A lone tryptophan sits on a strand of the bacterial toxin RelG, beside helices that display leucines and valines among charged residues. This surface is the target for a series of nanobody designs, each compared with the best one so far, called the baseline. All structures and changes in binding are computed, not measured, and reflect how a structure prediction model judges each interface.

The target sequence: MDNYELRWKRSALKELRRLPPAAVLKLVELAESLTANPYPNGCRKLSGTEHTYRLRAGDYRLVYQVINGRLIIEVVKVGHRKEVYR

The starting nanobody: EVQLLESGGGEVQPGGSLRLSCAASGFTLGSYLMSWYRQAPGKQREWVSYIIAAGFGIYAESVKGRFTISRDNAKNTLYLQMSSLRAEDTAVYYCAKNRRGYTYIGTPESVDVWGQGTLVTVKP

The two are predicted to dock like this:
């Protein structure tokens, strides 16, 4: 079946670099799994957005966009749940 | 079609450095998660490092701070810069192209295509 291309915003990469190594590994694995299924169990669409979703990795969150016409998933934010809540 | 060819292995003294190269053909290397693995005599193949498509490198604890993964997209080539080498780093090193969509990154099952390997020997 077709796979999505995974991209990372530069800002999300900067955020990822600051996280504990165990969290980085989990978030990278979660992001890579989205290329086969962009809407896994546990994903939640962010209200007020068209194509932005959130997934959990323990106490951490991965925020991504699905660009369906181009088969692209772009990670836009990662962080501890307290920092991603606004 | 898809091929990975490693080079740069050899014999080195403890504390020395080597740079491994992996020339990729048949696909665009920069579009995939790429990995290095190694296999010491009598042991299972173990993950060393991977680099995500965005260029961010992640390392096994045993090599963190000593090894650096990188790539050159214009040359379609993956690199592993190894420094402060120790006897326990002696192994055949393999370049690997990961499957997309696979959950267990850092395991051999996540690998789509293996290179043939290049031997690194660190003398006692």
């Amino acid at each position: 079946m077709d796979n999505y291309e995974l991209r990372w915003k530069r800002s999300a990469l900067k955020e990822l670099r600051r996280l504990p190594p165990a969290a980085v590994l989990k978030l990278v694995e979660l992001a890579e799994s989205l290329t086969a299924n962009p809407y896994p169990n546990g994903c939640r669409k962010l209200s007020g957005t068209e194509h932005t979703y959130r997934l959990r990795a323990g106490d951490y969150r991965l925020v991504y966009q699905v660009i369906n016409g181009r088969l692209i998933i772009e990670v836009v934010k990662v962080g501890h749940r307290k920092e991603v809540y606004r | 079609e898809v091929q990975l060819l490693e080079s740069g292995g050899g014999e080195v003294q403890p504390g020395g450095s080597l740079r491994l190269s992996c020339a990729a053909s048949g696909f665009t290397l920069g579009s995939y998660l790429m990995s290095w693995y190694r296999q010491a005599p009598g042991k299972q193949r173990e993950w060393v490092s991977y680099i995500i498509a965005a260029g961010f490198g992640i390392y096994a604890e045993s090599v963190k701070g000593r090894f650096t993964i990188s790539r050159d997209n214009a040359k379609n080539t993956l690199y592993l810069q190894m420094s402060s080498l120790r006897a326990e780093d002696t192994a055949v090193y393999y370049c690997a192209k990961n499957r997309r969509g696979y959950t267990y990154i850092g395991t051999p099952e996540s690998v789509d295509v293996w290179g043939q390997g290049t031997l690194v020997t660190v003398k006692p």

Numbering runs sequentially along each chain and follows no antibody scheme. At the start, the nanobody's CDR2 loop covers the target's Trp8 and the nonpolar residues nearby, CDR1 rests on target Glu32, and CDR3 lies along target Glu29, Glu32 and Thr35.

The first design changes tyrosine 102 to alanine and tyrosine 104 to arginine, both in CDR3, where neither ring holds a steady contact with RelG. It would seem that the pair leaves predicted affinity higher, and both edits enter the baseline. Arg104 makes a backbone hydrogen bond to target Glu29. A positive charge may suit that acidic neighbour, although the two edits cannot be credited separately.

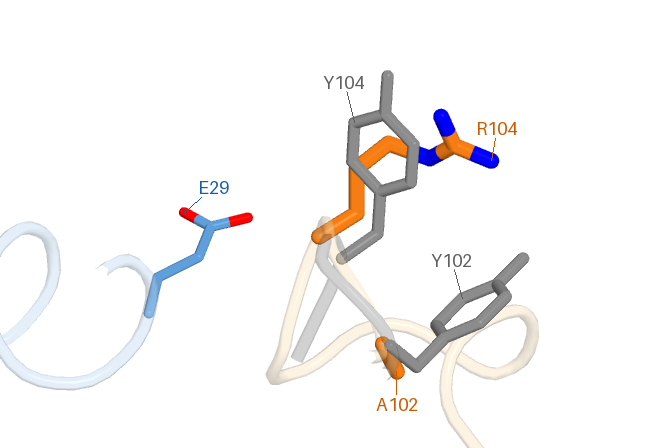
Tyrosine 102 to alanine and tyrosine 104 to arginine near target Glu29, with old side chains in gray, new ones in orange and target residues in blue. The close-ups each come from a single predicted structure, whose polar contacts are dashed; some don't hold up in repeat predictions, and the text doesn't count them.

The next design changes leucine 33 to isoleucine in CDR1 and arginine 100 to tyrosine in CDR3. The leucine rests against target Glu32, while the arginine grazes target Asn3, Tyr4 and Thr35. For predicted binding, the combination is detrimental, and it is dropped. The model cannot place this variant reliably, so no contacts show which edit is responsible.

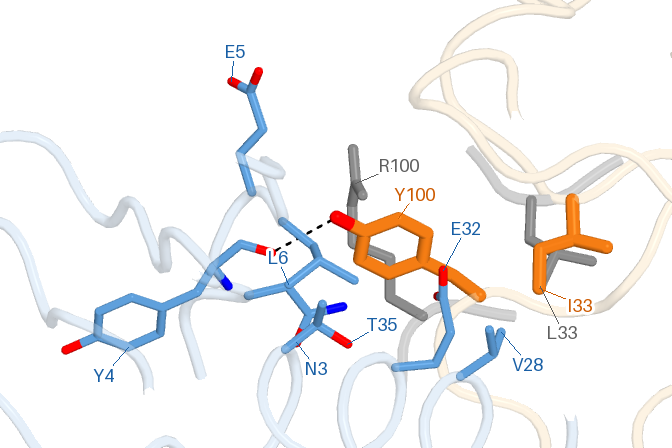
Leucine 33 to isoleucine and arginine 100 to tyrosine, with target Asn3, Tyr4, Glu32 and Thr35.

Leucine 33 to histidine comes with isoleucine 105 to alanine in CDR3. Both old side chains lie against target Glu32, and the isoleucine also meets target Glu29. Our model suggests that these edits hinder recognition of the target, so the baseline stands. No dependable pose emerges. Losing nonpolar packing at either position is a plausible cause.

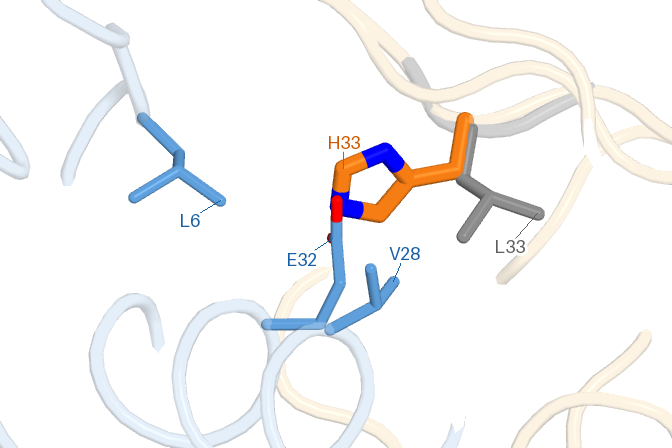
Leucine 33 to histidine, laid onto the baseline pose beside target Leu6, Val28 and Glu32.

Another design changes tyrosine 50 to tryptophan in CDR2 and threonine 103 to alanine in CDR3. The tyrosine covers target Leu25 and Val28, and the threonine brushes target Glu29. Predicted target engagement is comparable to the baseline, and neither edit is kept. Trp50 covers the same residues, Ala103 has no stable partner, and binder Phe56 picks up target Val24. Either aromatic ring appears able to serve at position 50.

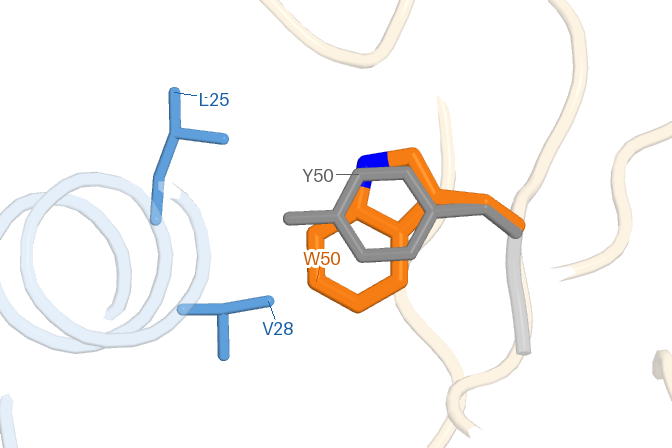
Tyrosine 50 to tryptophan, with target Leu25 and Val28.

Phenylalanine 56 to isoleucine replaces a CDR2 ring that leans on the target's helical residues Leu16 and Arg17. It would seem that this edit leaves predicted affinity lower, so the phenylalanine stays. The variant's placement is uncertain. Since isoleucine is also nonpolar, the position probably asks for more than hydrophobicity, perhaps the reach and flat face of a ring.

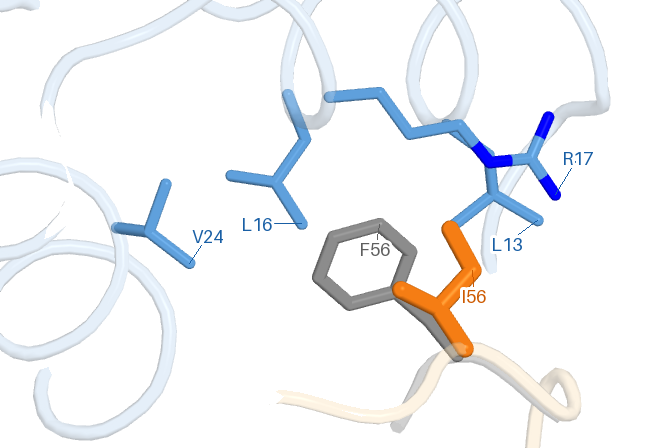
Phenylalanine 56 to isoleucine, with target Leu13, Leu16, Arg17 and Val24.

Phenylalanine 56 to glutamine puts a flexible amide in place of the same ring, beside target Leu16 and Arg17. For binding to the target, the edit is computed to be detrimental and is set aside. Again the model settles on no pose. A polar and a branched nonpolar replacement both fall short, which points to the ring itself.

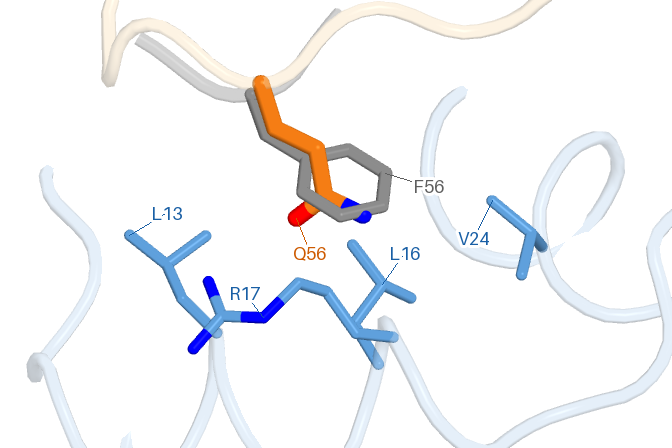
Phenylalanine 56 to glutamine, among target Leu13, Leu16, Arg17 and Val24.

Glycine 106 to threonine adds a side chain at a CDR3 position with no lasting target contact. Our model suggests that this enhances recognition, and the edit joins the baseline. Thr106 only skims target Glu29. However, neighbouring Ile105 now reaches target Val28 and forms a backbone hydrogen bond to Glu29, while binder Arg104 loses its own. Threonine is less flexible than glycine and may steady the loop in a useful shape.

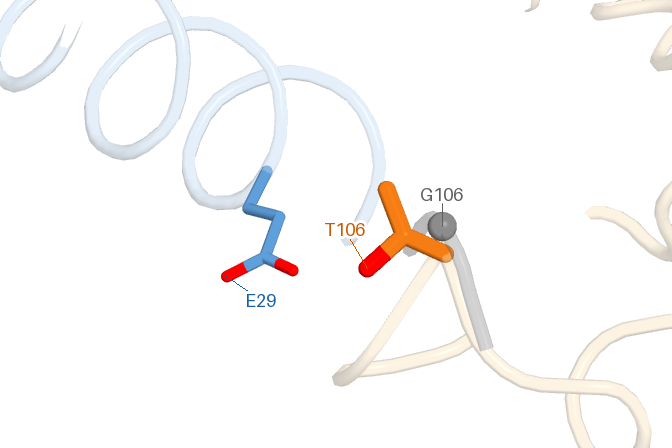
Glycine 106 to threonine, beside target Glu29.

Isoleucine 58 to tryptophan enlarges a CDR2 residue that sits on target Val24, Leu25 and Val28. Modelled target engagement improves relative to the baseline, and the edit is carried forward. Trp58 spans target Leu16 and Val24, suggesting that its broad ring suits this nonpolar patch. Binder Phe56 trades target Leu16 for Leu13, binder Ile52 takes over target Val28 from Tyr50, and binder Arg100 settles against target Thr35.

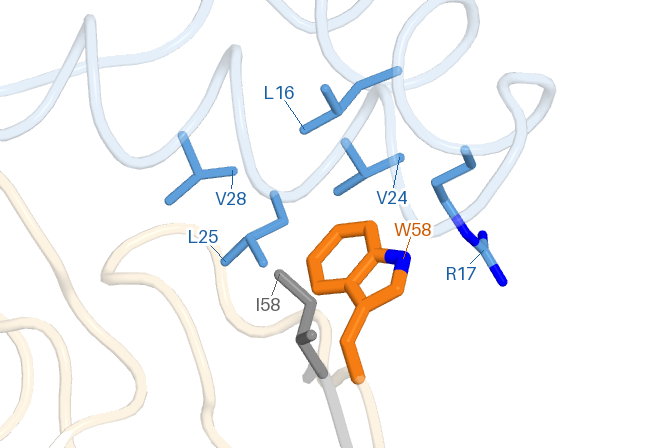
Isoleucine 58 to tryptophan, with target Leu16, Val24, Leu25 and Val28.

Leucine 33 to serine shortens the side chain lying against target Glu32. It would seem that the edit leaves expected affinity lower, and the leucine is retained. Ser33 and binder Tyr50 both hydrogen-bond to Glu32, but CDR2 packing shifts: Ile52 loses target Val28, Trp58 loses target Leu16, and Phe56 moves from target Leu13 to Leu16 and Val24. New hydrogen bonds must compete with water and may not repay the lost packing.

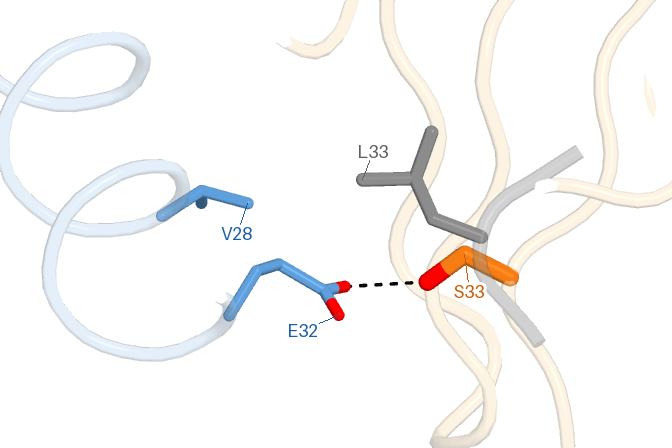
Leucine 33 to serine, with target Val28 and Glu32.

Alanine 54 to valine in CDR2 is paired with threonine 103 to arginine. The alanine nestles against target Trp8 and Leu13, and the threonine lightly touches target Glu29 and Ser33. For predicted binding, the pair is beneficial, and both edits are kept. Val54 merely grazes target Arg10, as Arg103 does target Glu29, but binder Ile52 and Ala53 now press on target Leu13. The gain could come from this reseating of CDR2 or from added positive charge near Glu29.

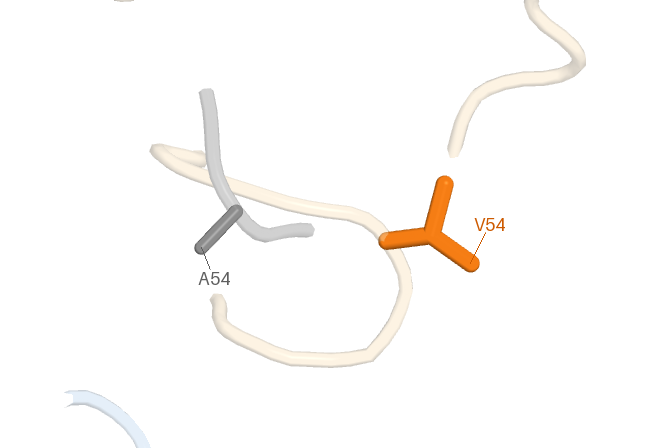
Alanine 54 to valine, with the old binder laid onto the new pose.

Tyrosine 50 to glutamate replaces a ring that now makes only light contact with target Val24, Leu25 and Val28. Our model suggests that the edit severely hinders recognition, and it is discarded. There is no reliable pose to inspect. Unlike tyrosine or tryptophan, glutamate would bring a charge to a nonpolar surface, probably giving up water for little in return.

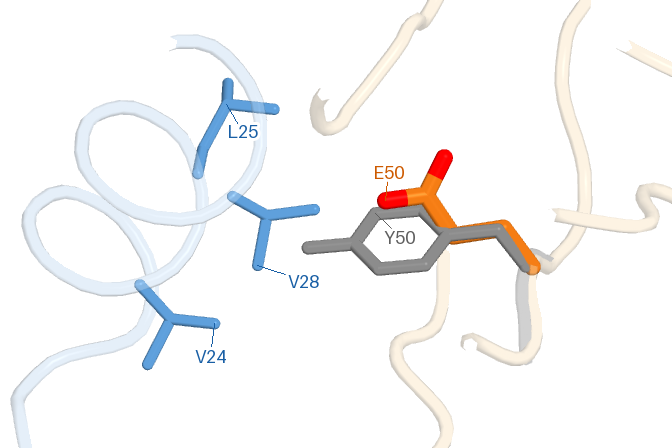
Tyrosine 50 to glutamate, laid onto the baseline pose near target Val24, Leu25 and Val28.

The next design combines phenylalanine 56 to leucine with arginine 100 to histidine. The phenylalanine now contacts target Arg10, Leu13 and Arg17, and the arginine rests on target Asn3 and Thr35. Predicted engagement is greatly reduced, so the baseline holds. His100 keeps the same partners, while Leu56 retains Leu13 and Arg17 but misses Arg10. Losing the ring fits the earlier results at position 56, though losing arginine's charge may also matter.

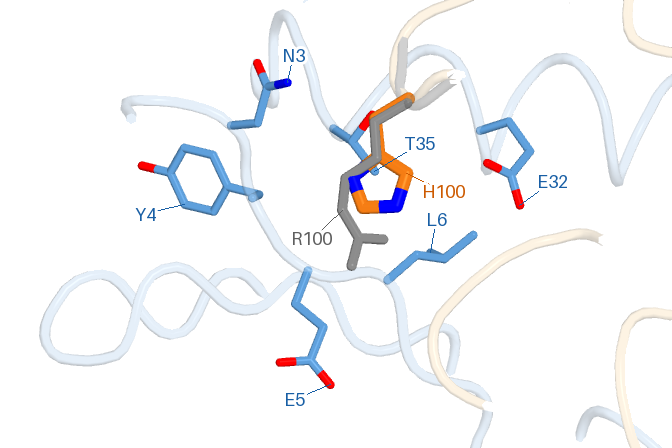
Arginine 100 to histidine, with target Asn3, Glu5, Glu32 and Thr35.

Leucine 33 to tyrosine introduces an aromatic ring where the leucine meets target Glu32. It would seem that this leaves predicted affinity far lower, and the edit is not adopted. The model finds no convincing placement. With serine also disfavoured, the position seems to need a nonpolar side chain of middling size, and tyrosine may be too bulky.

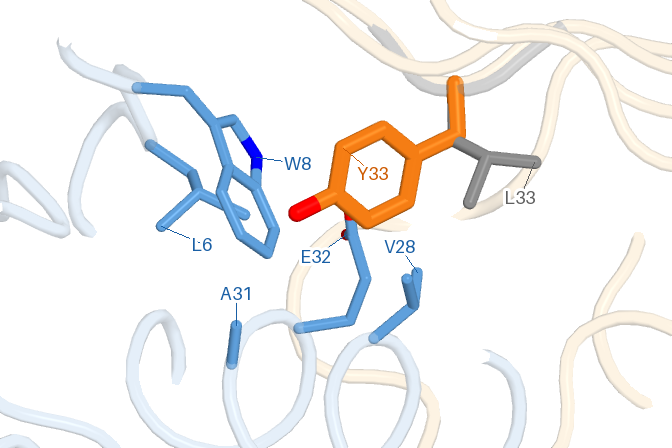
Leucine 33 to tyrosine, laid onto the baseline pose among target Leu6, Trp8, Val28, Ala31 and Glu32.

Phenylalanine 56 to valine and tryptophan 58 to tyrosine alter CDR2 together. The first old ring touches target Arg10, Leu13 and Arg17, and the second target Leu16 and Val24. For modelled binding, the pair is strongly detrimental, and both old rings stay. Val56 holds no steady contact, Tyr58 keeps only Val24, and binder Ile52 loses target Trp8 and Leu13. The smaller side chains apparently loosen the surrounding loop's fit.

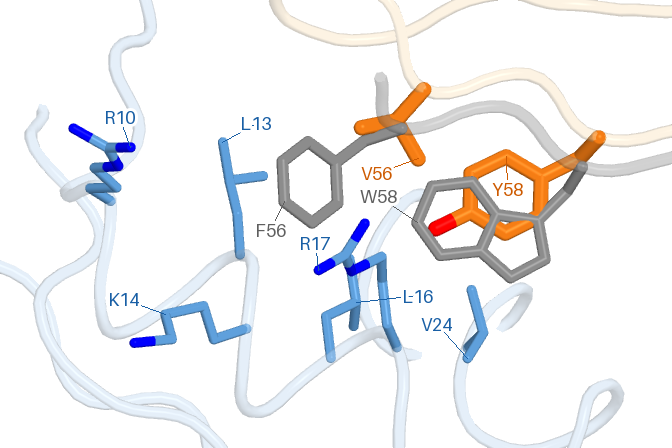
Phenylalanine 56 to valine and tryptophan 58 to tyrosine, with target Arg10, Leu13, Leu16, Arg17 and Val24.

Tryptophan 58 to isoleucine accompanies arginine 100 to leucine. The tryptophan covers target Leu16 and Val24, and the arginine target Asn3 and Thr35. Our model suggests that these edits greatly hinder recognition, and neither is retained. No trustworthy pose results. Isoleucine has already ranked below tryptophan here, and leucine may be a poor match for the arginine's polar partners.

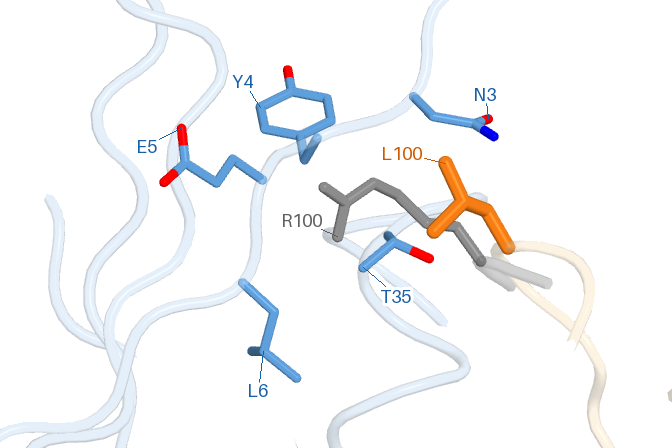
Arginine 100 to leucine, with target Asn3, Tyr4, Glu5 and Thr35.

Tyrosine 32 to phenylalanine in CDR1 comes with glycine 101 to tyrosine in CDR3. The old tyrosine has no consistent target partner, whereas the glycine's backbone hydrogen-bonds to target Thr35 and to the backbone of target Glu32. Computed engagement falls far below the baseline, which is unchanged. The pose is unresolved, but a large side chain at position 101 could obstruct the close approach those bonds require.

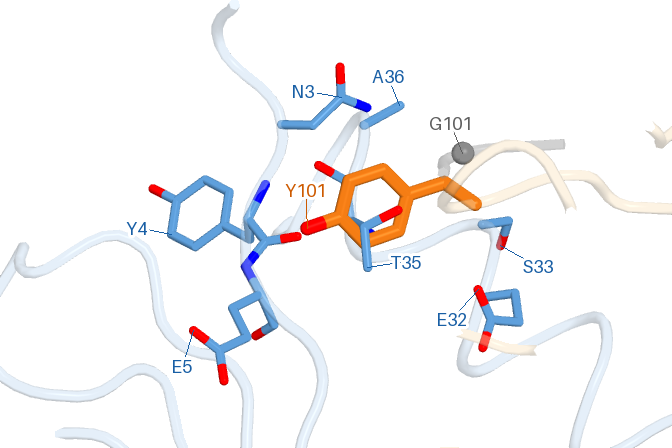
Glycine 101 to tyrosine, laid onto the baseline pose near target Glu32, Ser33, Thr35 and Ala36.

Leucine 33 to histidine is now paired with valine 54 to tryptophan. The leucine lies on target Glu32, and the valine just reaches target Arg10. It would seem that the pair leaves predicted affinity much lower, and both edits are dropped. Without a reliable pose, contacts offer no explanation. Histidine may fit poorly at position 33, or tryptophan may crowd CDR2.

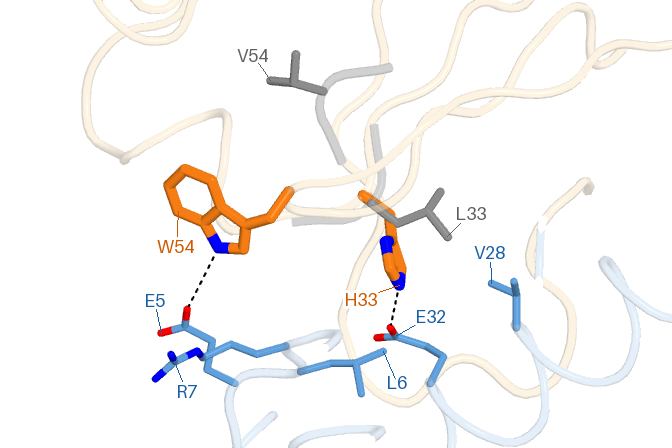
Leucine 33 to histidine and valine 54 to tryptophan, with target Glu5, Leu6, Arg7, Val28 and Glu32.

The best design overall differs from the start by Val54, Trp58, Ala102, Arg103, Arg104 and Thr106. It is predicted to bind far better than the starting nanobody, and its interface is modelled with confidence.

Its sequence: EVQLLESGGGEVQPGGSLRLSCAASGFTLGSYLMSWYRQAPGKQREWVSYIIAVGFGWYAESVKGRFTISRDNAKNTLYLQMSSLRAEDTAVYYCAKNRRGARRITTPESVDVWGQGTLVTVKP

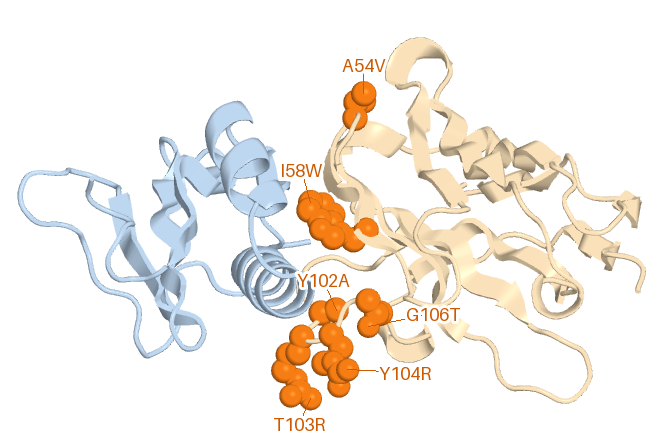
The whole final complex, with the target in pale blue, the binder in pale orange and side chains that differ from the start as orange spheres.

Against RelG, the predictions favour a nonpolar, aromatic CDR2. Binder Ile52 covers target Trp8, Leu13 and Val28, supported by Ala53 on Leu13, while the backbone of binder Gly55 hydrogen-bonds to target Arg17. Phenylalanine is preferred at position 56, against target Arg10, Leu13 and Arg17, and tryptophan at 58, across target Leu16 and Val24. Position 50 accepts tyrosine or tryptophan. In CDR1, leucine at 33 is the best tested partner for target Glu32.

In CDR3, the predictions favour a close backbone approach and a loop that complements the acidic helix. Gly101 hydrogen-bonds to target Glu32 and Thr35, Arg100 rests on target Asn3 and Thr35, and Arg104 forms a salt bridge with target Glu29. Ile105 lies across target Leu25, Val28, Glu29 and Glu32, with threonine preferred over glycine beside it at 106. Only that threonine is tested alone, so the other CDR3 preferences are less certain.

The predictions argue against a negative charge at binder position 50, a non-aromatic residue at 56, a smaller side chain at 58, and a small polar or bulky aromatic residue at 33. More tentatively, they also argue against replacing the binder's Arg100 or adding bulk at its Gly101.